The target is an HTH hxlR-type domain-containing protein from Actinomycetes: MGNMPARRTYAEQGDACATAHAIELLGDRWTYPIVRELMLAPKRFGELESGLRGITPAVLTARLRTLETTGLVRRATIPPPSNVAVYELTDWARELEPTLAALGRWAHGSPTRTIDGAGLTPDGAVQSMTSMAPRVPVEPAIEMQLHLFDARLERPVGYDYALSWDPAGLRIIRGRNPLATTTLRADSSEWAMILHAAQPLAGSGVEVEGDVALIERIVALIQG

The starting binder is a nanobody (VHH): QVQLVESGGGLVQAGGSLRLSCAASGFTFRFSDFYWYRQAPGKEREWVAAITAFEGETEYADSVKGRFTISRDNAKNTVYLQMNSLKPEDTAVYYCYVYGRQTYWGQGTQVTVSA

Predicted starting complex, target first:
């Protein structure tokens, strides 16, 4: 039962444009959030549901089936002994990352966009850092720990991320960075404003254990 | 593109040793968790050992604990499995597996332990 009424595709209406096809692929309001959640790691159904505020299990099930059919998502099984079913992006879907970043930059100037009360989840902020970071070599390598939480929630859960930036680029993953001696603890929306909207680090609610100059360097690198 | 290439398999007498290598490319090696799995003829693929990202915490299946050692060399983008005190029951195709932003399998390398 989860099928929406069929609608004619652009191609079925005679439009051969590849961009029109791309709009078809990405046009559901949950497609981008699902793709974003899967950029960092494969996830179980419950992990996806938890990261997608307001989605129901029935809607998530239907969207994942569509994304599998269109070749953006595939199922995988974490092999024994875990035997856990997960969803992951296909290699083709990962090619969307720079395209989605460009769409975000363009939409930033939208005259109808409001950000009152809006923000980013911890995974959203990390994905934004990864997408927007310049591809510049960094020597010596930066090793850092991020702990981000979403202060918009009544009982925010913090998430830990290992951050490395070296000549091969910026990489951020879920987990602990055993090489890090500097830790940033922040609300994810505030951290994103510091990185992308020139909010000052000084006087913010960001907490730093270790080398504040390292944080300032990361901010400067992303702001360019 | 991601590549995992196992090597070092072969024929060995029971009680002997082998060292397997998994050379990795196409992704950031030091951020990834690596696993060794094996598959004997007619059996399901089973987990053997794991090593976490960076300096690597290790875990082992009970059947190989004390005999096998997983390690990683982040400078060479290579994961190793040192297999000592080999038994005929260790005969299998051994696979390298990475869990990171996506999951990938190597092609496998055959280990045969004769009685």
């Amino acid at each position: 039962m989860g099928n929406m009424p069929a609608r004619r595709t652009y191609a079925e209406q005679g439009d051969a444009c590849a961009t029109a096809h791309a709009i078809e692929l990405l046009g559901d309001r949950w497609t981008y959030p699902i793709v974003r959640e899967l950029m960092l790691a494969p996830k179980r159904f419950g992990e996806l549901e938890s990261g997608l505020r307001g989605i129901t299990p029935a809607v998530l099930t239907a969207r994942l089936r569509t994304l599998e059919t269109t070749g953006l998502v595939r199922r995988a099984t974490i092999p024994p002994p875990s035997n856990v079913a997960v969803y992951e992006l296909t290699d083709w879907a990962r090619e969307l990352e720079p395209t989605l970043a460009a769409l975000g930059r363009w939409a930033h100037g939208s005259p109808t966009r409001t950000i009152d009360g809006a923000g980013l989840t911890p995974d959203g902020a990390v994905q934004s850092m990864t997408s927007m970071a310049p591809r510049v070599p960094v020597e010596p390598a930066i090793e850092m720990q991020l702990h981000l939480f979403d202060a918009r929630l009544e009982r925010p859960v913090g998430y830990d991320y290992a951050l490395s930036w070296d000549p091969a680029g910026l990489r951020i993953i879920r987990g602990r960075n055993p090489l890090a001696t500097t830790t940033l603890r922040a609300d994810s929306s505030e951290w994103a404003m510091i990185l992308h909207a020139a909010q000052p680090l000084a006087g913010s609610g960001v907490e730093v254990e270790g080398d504040v100059a390292l944080i300032e360097r990361i901010v400067a690198l992303i702001q360019g | 593109q991601v590549q995992l290439v196992e090597s070092g398999g072969g024929l060995v007498q029971a009680g002997g040793s082998l060292r397997l290598s998994c050379a990795a490319s196409g992704f950031t090696f030091r951020f990834s968790d690596f696993y060794w799995y094996r598959q004997a003829p007619g059996k399901e693929r089973e987990w053997v050992a794991a090593i976490t990202a960076f300096e690597g915490e290790t875990e082992y299946a009970d059947s190989v604990k004390g005999r096998f050692t997983i390690s990683r060399d982040n400078a060479k983008n290579t994961v190793y499995l040192q297999m000592n005190s080999l038994k005929p029951e260790d005969t299998a195709v051994y696979y390298c597996y990475v869990y990171g932003r996506q999951t990938y399998w190597g092609q496998g390398t055959q280990v045969t332990v004769s009685a």

The site takes in a proline-rich target loop at Pro79 to Pro81, the stretch from Leu38 to Pro42, and a charged patch formed by Arg74, Glu88, Asp91 and Arg94. It continues across target strands carrying Ala162, Ser164, Arg171 and Ile173 to a loop at Asn177 to Leu179. Numbering is sequential along each chain and follows no antibody scheme. All structures and effects on binding are computed rather than measured, so they may be mistaken.

Trial 1 applies F31M and Y99L to the starting design. Phe31, in CDR1, rests against target Arg171 and Ile173, and Tyr99, in CDR3, against target Pro42 and Ile78. Predicted affinity increases, and this variant becomes the incumbent, the running best on which further mutations are made. Leu99 keeps the tyrosine's partners, while Met31 adds target Ala162, Leu163, Ser164 and Ile172. Binder Tyr35 and Trp47 also meet the proline loop as Trp105 leaves it. A flexible methionine may follow the strand surface better than a ring, though the two mutations are not tested apart here.

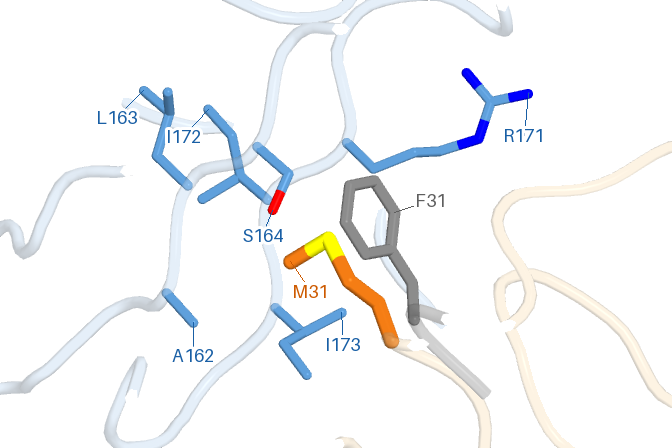
F31M beside target Ala162, Ser164, Arg171 and Ile173, with the old side chain gray, the new one orange and target residues blue. Here and below, any dashes link polar atoms that lie close in one sampled model; some don't hold up in repeat predictions, and the text doesn't count them.

Trial 2 makes Y104L in CDR3, where Tyr104 hydrogen-bonds to target Asp91. The variant ranks lower and is set aside. Leu104 finds no lasting partner, and the binder's contacts around the proline loop shift. Leucine has no hydroxyl to offer the carboxylate, which may account for the drop.

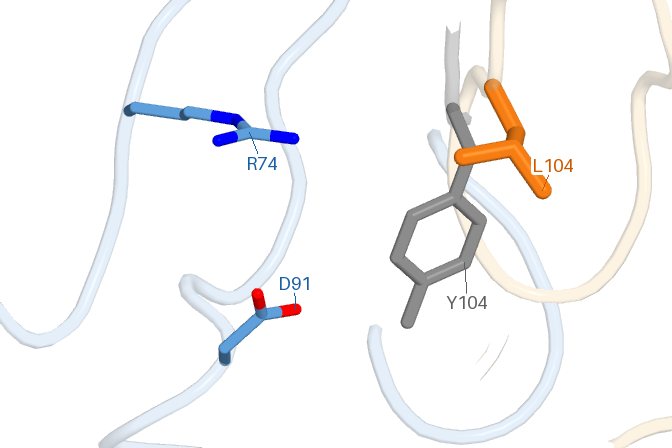
Y104L with target Arg74 and Asp91.

Trial 3 combines A53Y, F54H and T103W. In CDR2, Ala53 grazes target Ile173, and Phe54 lies on target Ala162, Asn177 and Pro178. In CDR3, Thr103 hydrogen-bonds to target Arg74 and Glu88 through its backbone and to Glu88 through its side chain. Predicted binding is far weaker, so the incumbent stays. The binder cannot be placed reliably, leaving no new contacts to read. Crowding by the larger side chains at 53 or 103 is plausible, but no single mutation can be blamed.

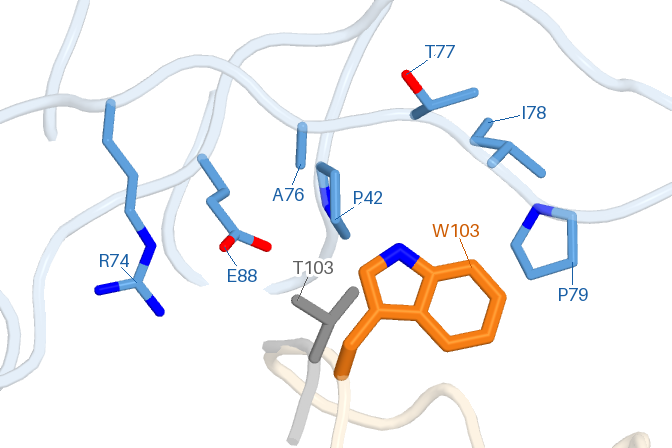
T103W among target Pro42, Arg74, Ile78 and Glu88.

Trial 4 tests R101N in CDR3. Arg101 forms a salt bridge with target Glu97 and hydrogen bonds with target Arg94 and the Met39 backbone, but sits near the positive charges of target Arg94 and Arg171. Predicted affinity is essentially unchanged, and the mutation is not kept. Asn101 simply leans on target Leu40 and Arg94. Relief from charge repulsion may roughly offset the lost polar bonds.

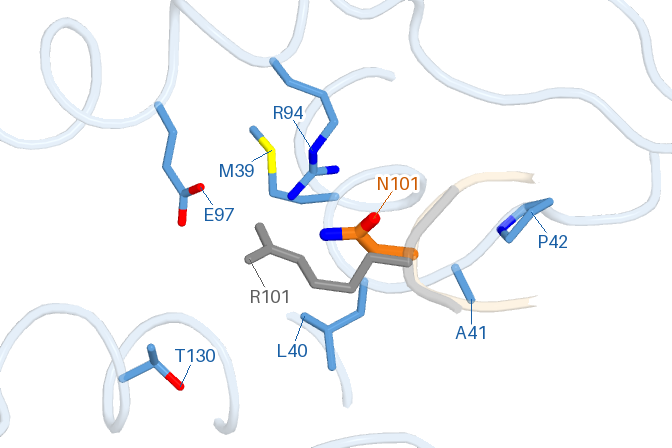
R101N near target Met39, Leu40, Arg94 and Glu97.

Trial 5 restores the starting aromatics with M31F and L99Y, and adds E55D in CDR2. Met31 spans the target strands around Ala162 and Ile173, Leu99 touches target Pro42 and Ile78, and Glu55 has no consistent partner. The combination ranks worse and is dropped. Its position on the target is uncertain. The result agrees with trial 1 in favoring the aliphatic pair, although an effect of Asp55 cannot be excluded.

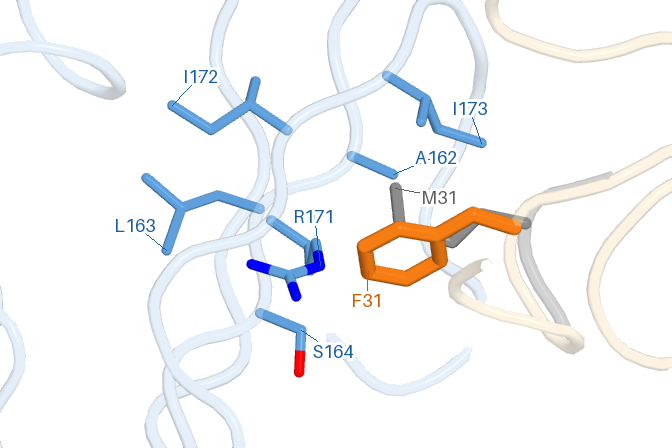
M31F against target Ala162 to Ser164 and Arg171 to Ile173.

Trial 6 brings together T28V, R101T and Y104D. Thr28, in CDR1, touches and hydrogen-bonds to target Arg171; Arg101 engages target Met39, Arg94 and Glu97; and Tyr104 bonds to target Asp91. The set is expected to reduce affinity sharply and is discarded. No dependable arrangement of the complex emerges. Val28 lacks a hydroxyl, and Asp104 could put a negative charge beside target Asp91, but the share of each mutation is unknown.

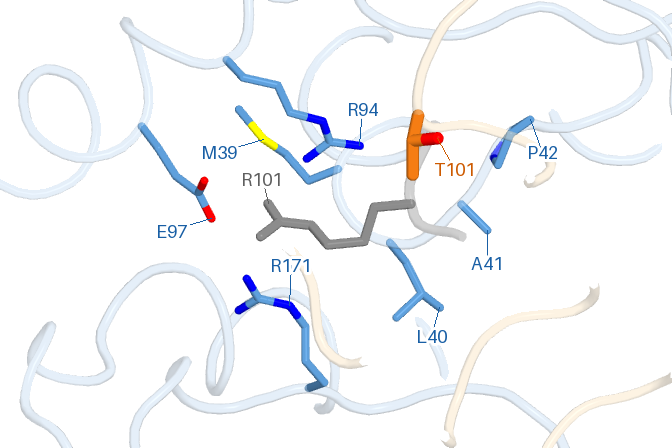
R101T, laid onto the earlier design's pose, with target Met39, Arg94, Glu97 and Arg171.

Trial 7 makes R30K in CDR1, where Arg30 forms salt bridges with target Glu143 and Asp166 and a hydrogen bond with target Ser164. The variant ranks higher and takes over as incumbent. Lys30 keeps the links to Glu143 and Ser164 but lacks the Asp166 bridge in this model, while binder Tyr104 settles against target Asp91. A positive charge suits this acidic spot either way, and the contacts do not clearly explain the preference for lysine.

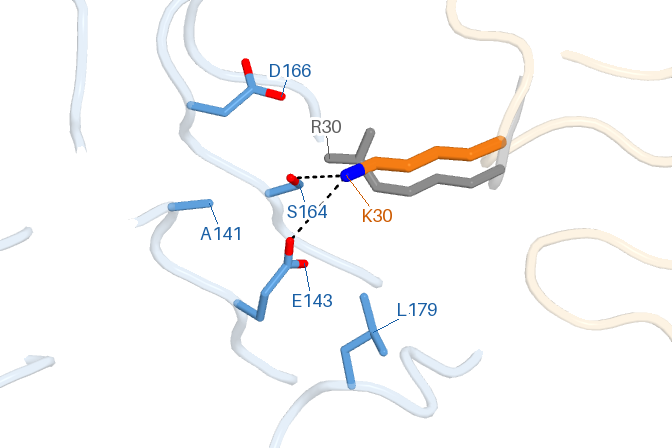
R30K facing target Glu143, Ser164 and Asp166.

Trial 8 tests T103A. Thr103 sits against target Glu88 and bonds to it by its hydroxyl, while its backbone holds target Arg74 and Glu88. Predicted affinity decreases steeply, and threonine stays. The alanine variant has no trustworthy bound pose. Since alanine could in principle make the same backbone bonds, the threonine side chain is probably what secures this part of CDR3.

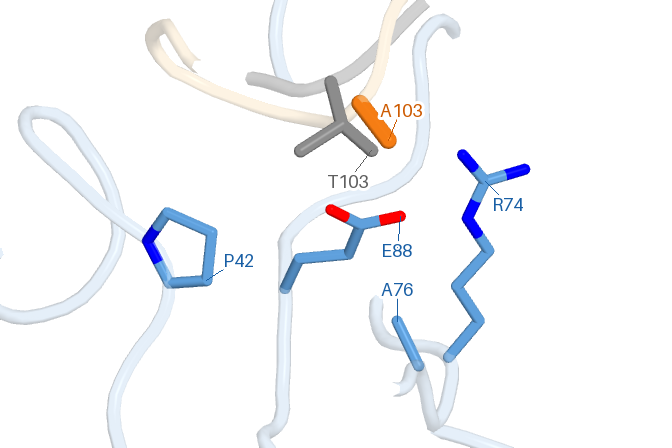
T103A with target Pro42, Arg74, Ala76 and Glu88.

In trial 9 the mutation is M31Y, at a residue covering target Ala162, Ser164, Arg171 and Ile173. Predicted binding is weaker, leaving the incumbent in place. Tyr31 hydrogen-bonds to Ser164 and still meets Arg171 and Ile173, but loses Ala162. The new polar bond apparently does not repay the loss of methionine's broader packing.

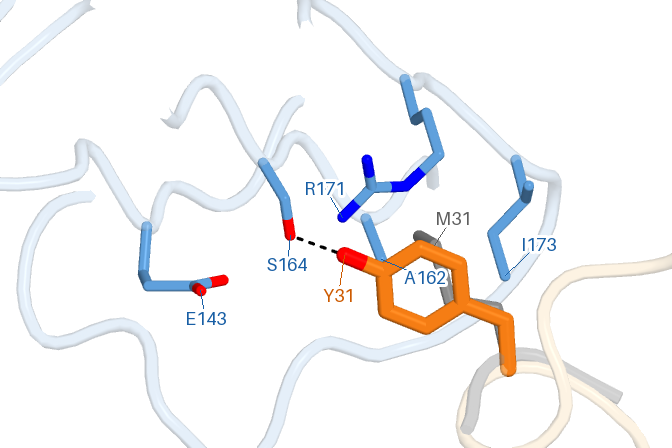
M31Y over target Ala162, Ser164, Arg171 and Ile173.

Trial 10 introduces T103K, replacing the threonine bonded to target Arg74 and Glu88. It ranks far lower and is not adopted. The complex is too uncertain to show where Lys103 goes. Lysine might seem a partner for Glu88, but it is long and would also approach the positive Arg74. Taken with the alanine result, this suggests a need for a short hydroxyl-bearing side chain.

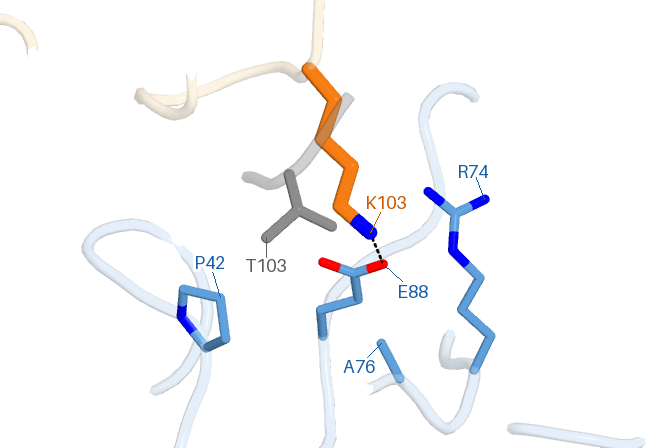
T103K beside target Arg74 and Glu88.

Trial 11 pairs M31Q with R101K. Met31 lies across the target strands at Ala162 and Ile173, and Arg101 contacts target Met39, Leu40, Arg94 and Glu97. Predicted affinity decreases greatly, so neither is carried forward. No credible binding geometry is found. Glutamine may be too polar for the methionine's surface, and lysine keeps arginine's charge with less capacity for hydrogen bonding; either or both could be responsible.

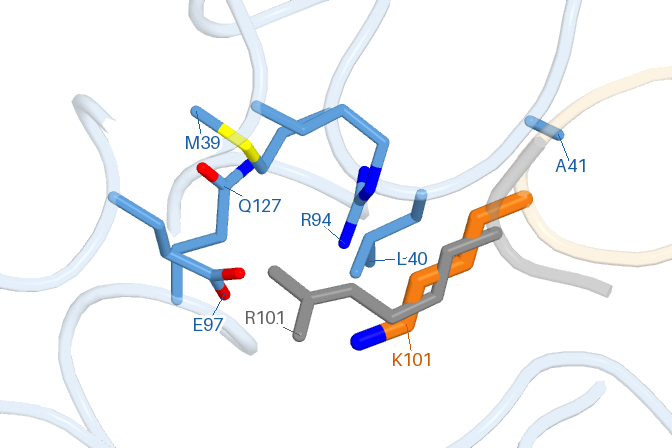
R101K near target Met39, Leu40, Arg94 and Glu97.

Trial 12 makes R101H alone, replacing the arginine that reaches target Glu97 and the Met39 backbone. The variant ranks far worse, and the incumbent holds. His101 touches target Leu40 and Arg94 and bonds to the latter, but loses Met39 and Glu97. Binder Tyr35, Tyr97 and Tyr104 also give up contacts. Asparagine lost Met39 and Glu97 at no evident cost, so a poor fit of the rigid ring is the likelier cause.

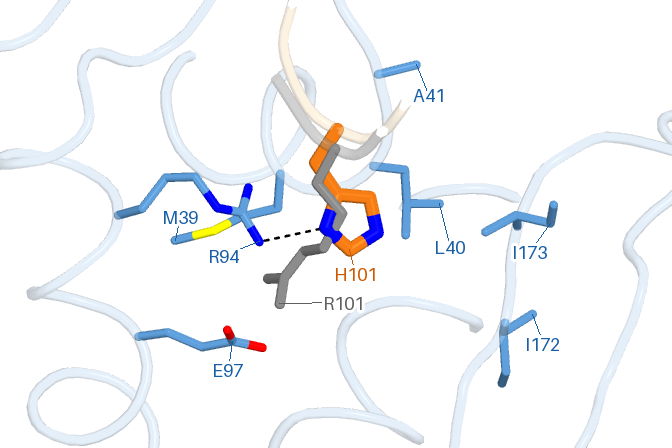
R101H with target Met39, Leu40, Arg94 and Glu97.

Trial 13 tests A50S in CDR2, where Ala50 only brushes target Pro80. The mutation is expected to enhance affinity and joins the incumbent. Ser50 hydrogen-bonds to the Pro80 backbone, with no contact changes elsewhere. Proline's carbonyl is a good acceptor, and a small hydroxyl probably reaches it without disturbing the nearby packing.

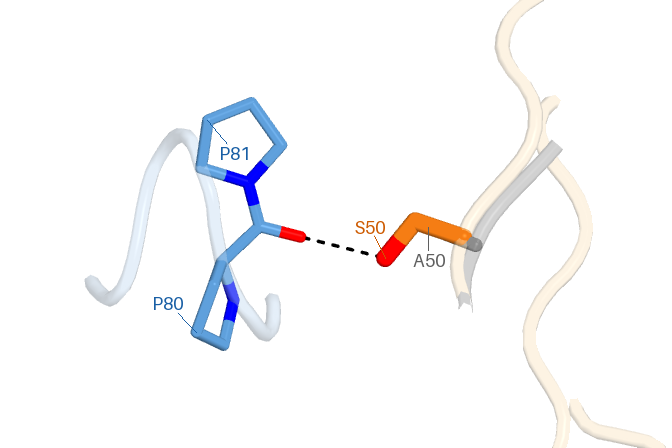
A50S next to target Pro80 and Pro81.

Trial 14 combines F54W and R101N. Phe54 rests on target Ala162, Asn177 and Pro178, while Arg101 contacts target Met39, Arg94, Glu97 and Arg171. The pair ranks lower and is set aside. Trp54 trades Ala162 for target Leu179, Asn101 retains only Arg94, and binder Tyr104 loses its bond to target Asp91. Because R101N was neutral alone, suspicion falls on the bulkier tryptophan, although that comparison used an earlier incumbent.

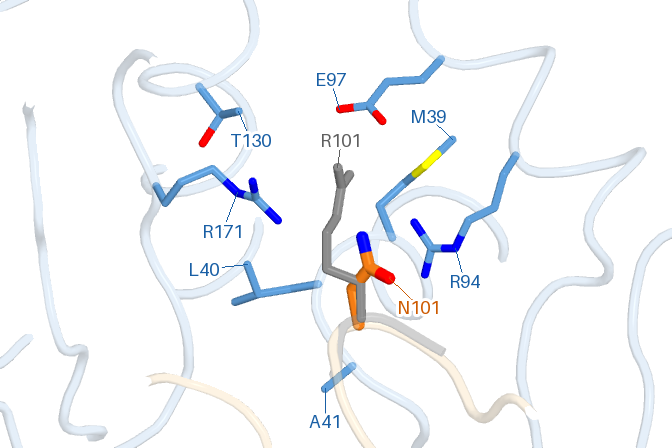
R101N among target Met39, Arg94, Glu97 and Arg171.

Trial 15 makes R101I, removing the arginine that bridges to target Glu97, bonds to target Met39 and Arg94, and lies against target Arg171. Predicted binding is much weaker, and the mutation is rejected. Ile101 touches target Leu40 and Arg94 but forms no hydrogen bonds. Its contacts resemble those of asparagine in trial 4, so they do not explain the gap; a branched, nonpolar side chain may be ill suited to such charged surroundings.

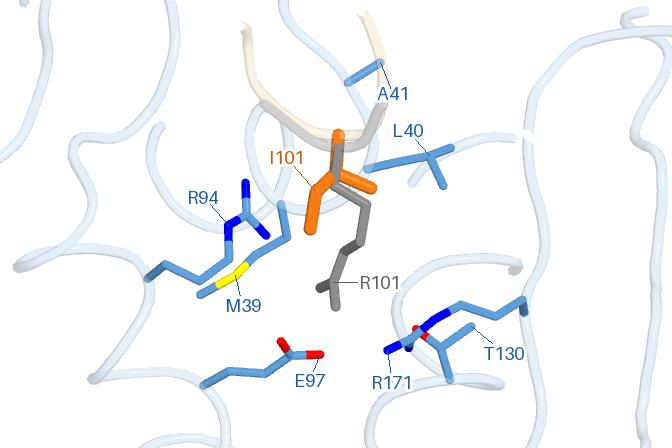
R101I beside target Leu40, Arg94, Glu97 and Arg171.

Trial 16 changes CDR3 with Y97W, G100E and R101N. Binder Tyr97 touches target Pro79 and bonds to the target Thr77 backbone, Gly100 skims target Pro42 and Arg171, and Arg101 contacts target Met39, Arg94, Glu97 and Arg171. Predicted binding is stronger, and all three enter the incumbent. Trp97 gives up the Thr77 bond and covers target Ile78 and Pro79. Glu100 forms a salt bridge and a backbone hydrogen bond with Arg171, and Asn101 keeps the backbone bond to Arg94. Binder Thr52 and Glu59 join the proline loop, while Gln102 and Tyr104 lose bonds to target Leu89 and Asp91, respectively. A more negative CDR3 plausibly complements the target arginines, and a larger ring suits the nonpolar loop, but the gain belongs to the set.

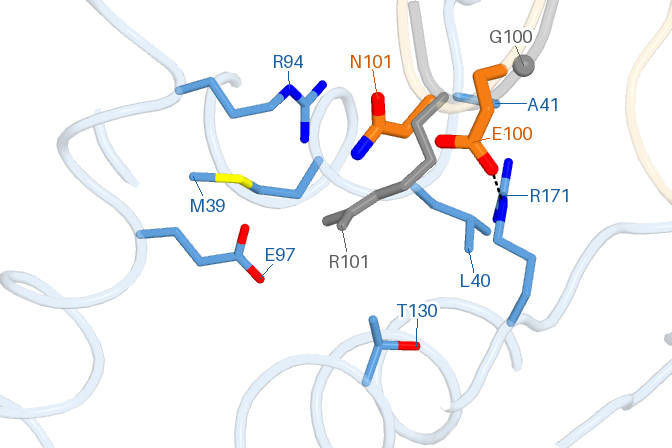
R101N and G100E with target Met39, Arg94, Glu97 and Arg171.

Trial 17 tests M31F by itself, where Met31 contacts target Ala162, Leu163, Ser164, Arg171 and Ile173. Predicted affinity decreases, so methionine remains. Phe31 keeps all of those partners except Leu163. As with tyrosine, a rigid ring seems to conform less well to the strands, which supports a contribution from Met31 in trial 1.

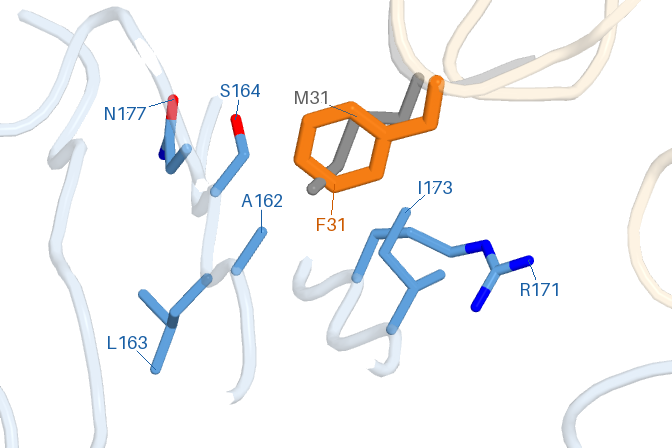
M31F over target Ala162, Leu163, Ser164, Arg171 and Ile173.

Trial 18 makes Q102V in CDR3. Gln102 lies against target Glu88 and Arg94 and hydrogen-bonds to target Asp91 and Arg94. The variant ranks far lower and is not kept. Val102 touches target Glu88, Leu89 and Arg94, but the side-chain hydrogen bonds vanish, as does the backbone bond from binder Asn101 to Arg94. Nonpolar contact appears to be a poor substitute for an amide in this charged patch.

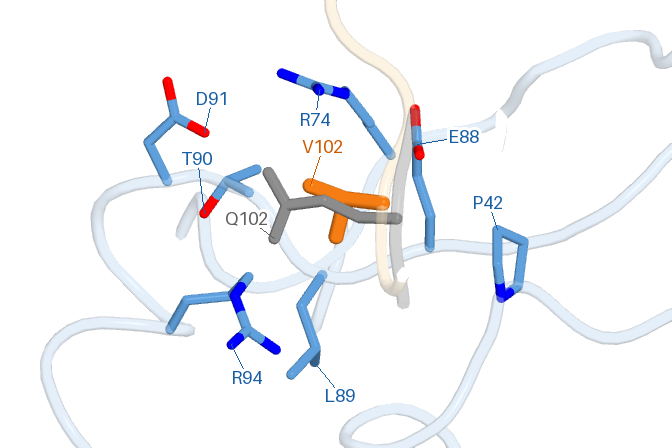
Q102V among target Glu88, Leu89, Asp91 and Arg94.

The best design overall comes from trial 16, carries R30K, F31M, A50S, Y97W, Y99L, G100E and R101N, and ranks far better than the start, with a confidently predicted interface: QVQLVESGGGLVQAGGSLRLSCAASGFTFKMSDFYWYRQAPGKEREWVASITAFEGETEYADSVKGRFTISRDNAKNTVYLQMNSLKPEDTAVYYCWVLENQTYWGQGTQVTVSA

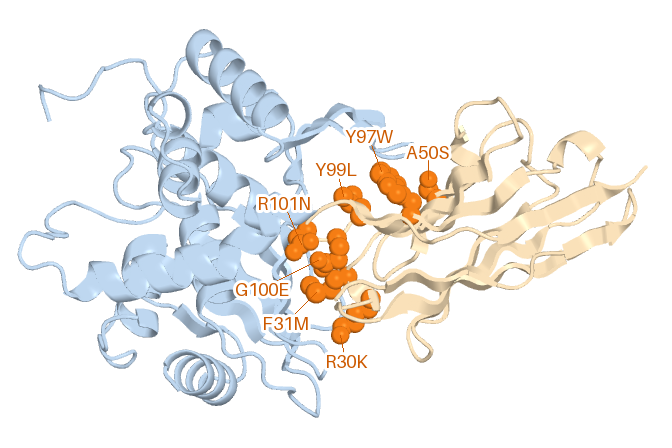
The whole final complex, with the target pale blue, the binder pale orange and side chains that differ from the start as orange spheres.

The predictions favor a binder that meets the target's charged patch with closely fitted polar groups. Binder Gln102, against target Asp91 and Arg94, and binder Thr103, against target Arg74 and Glu88, are the residues to preserve, since every replacement tried is expected to reduce affinity greatly. On the target strands, the models prefer a flexible, nonpolar Met31 and a positive Lys30 beside target Glu143 and Asp166. Along the proline loop they favor the binder's small donor Ser50, amid aromatic packing from Tyr35, Tyr37 and Trp47. Binder Trp97, an acidic Glu100 facing target Arg171, and a small polar Asn101 are favored as a group, and Leu99 is supported only alongside Met31.

The predictions argue against aromatic rings at binder position 31, histidine or isoleucine at 101, valine at 102, alanine or lysine at 103, and leucine at 104. With less certainty, they also favor leaving binder Phe54 in place on the target loop at Asn177 to Leu179.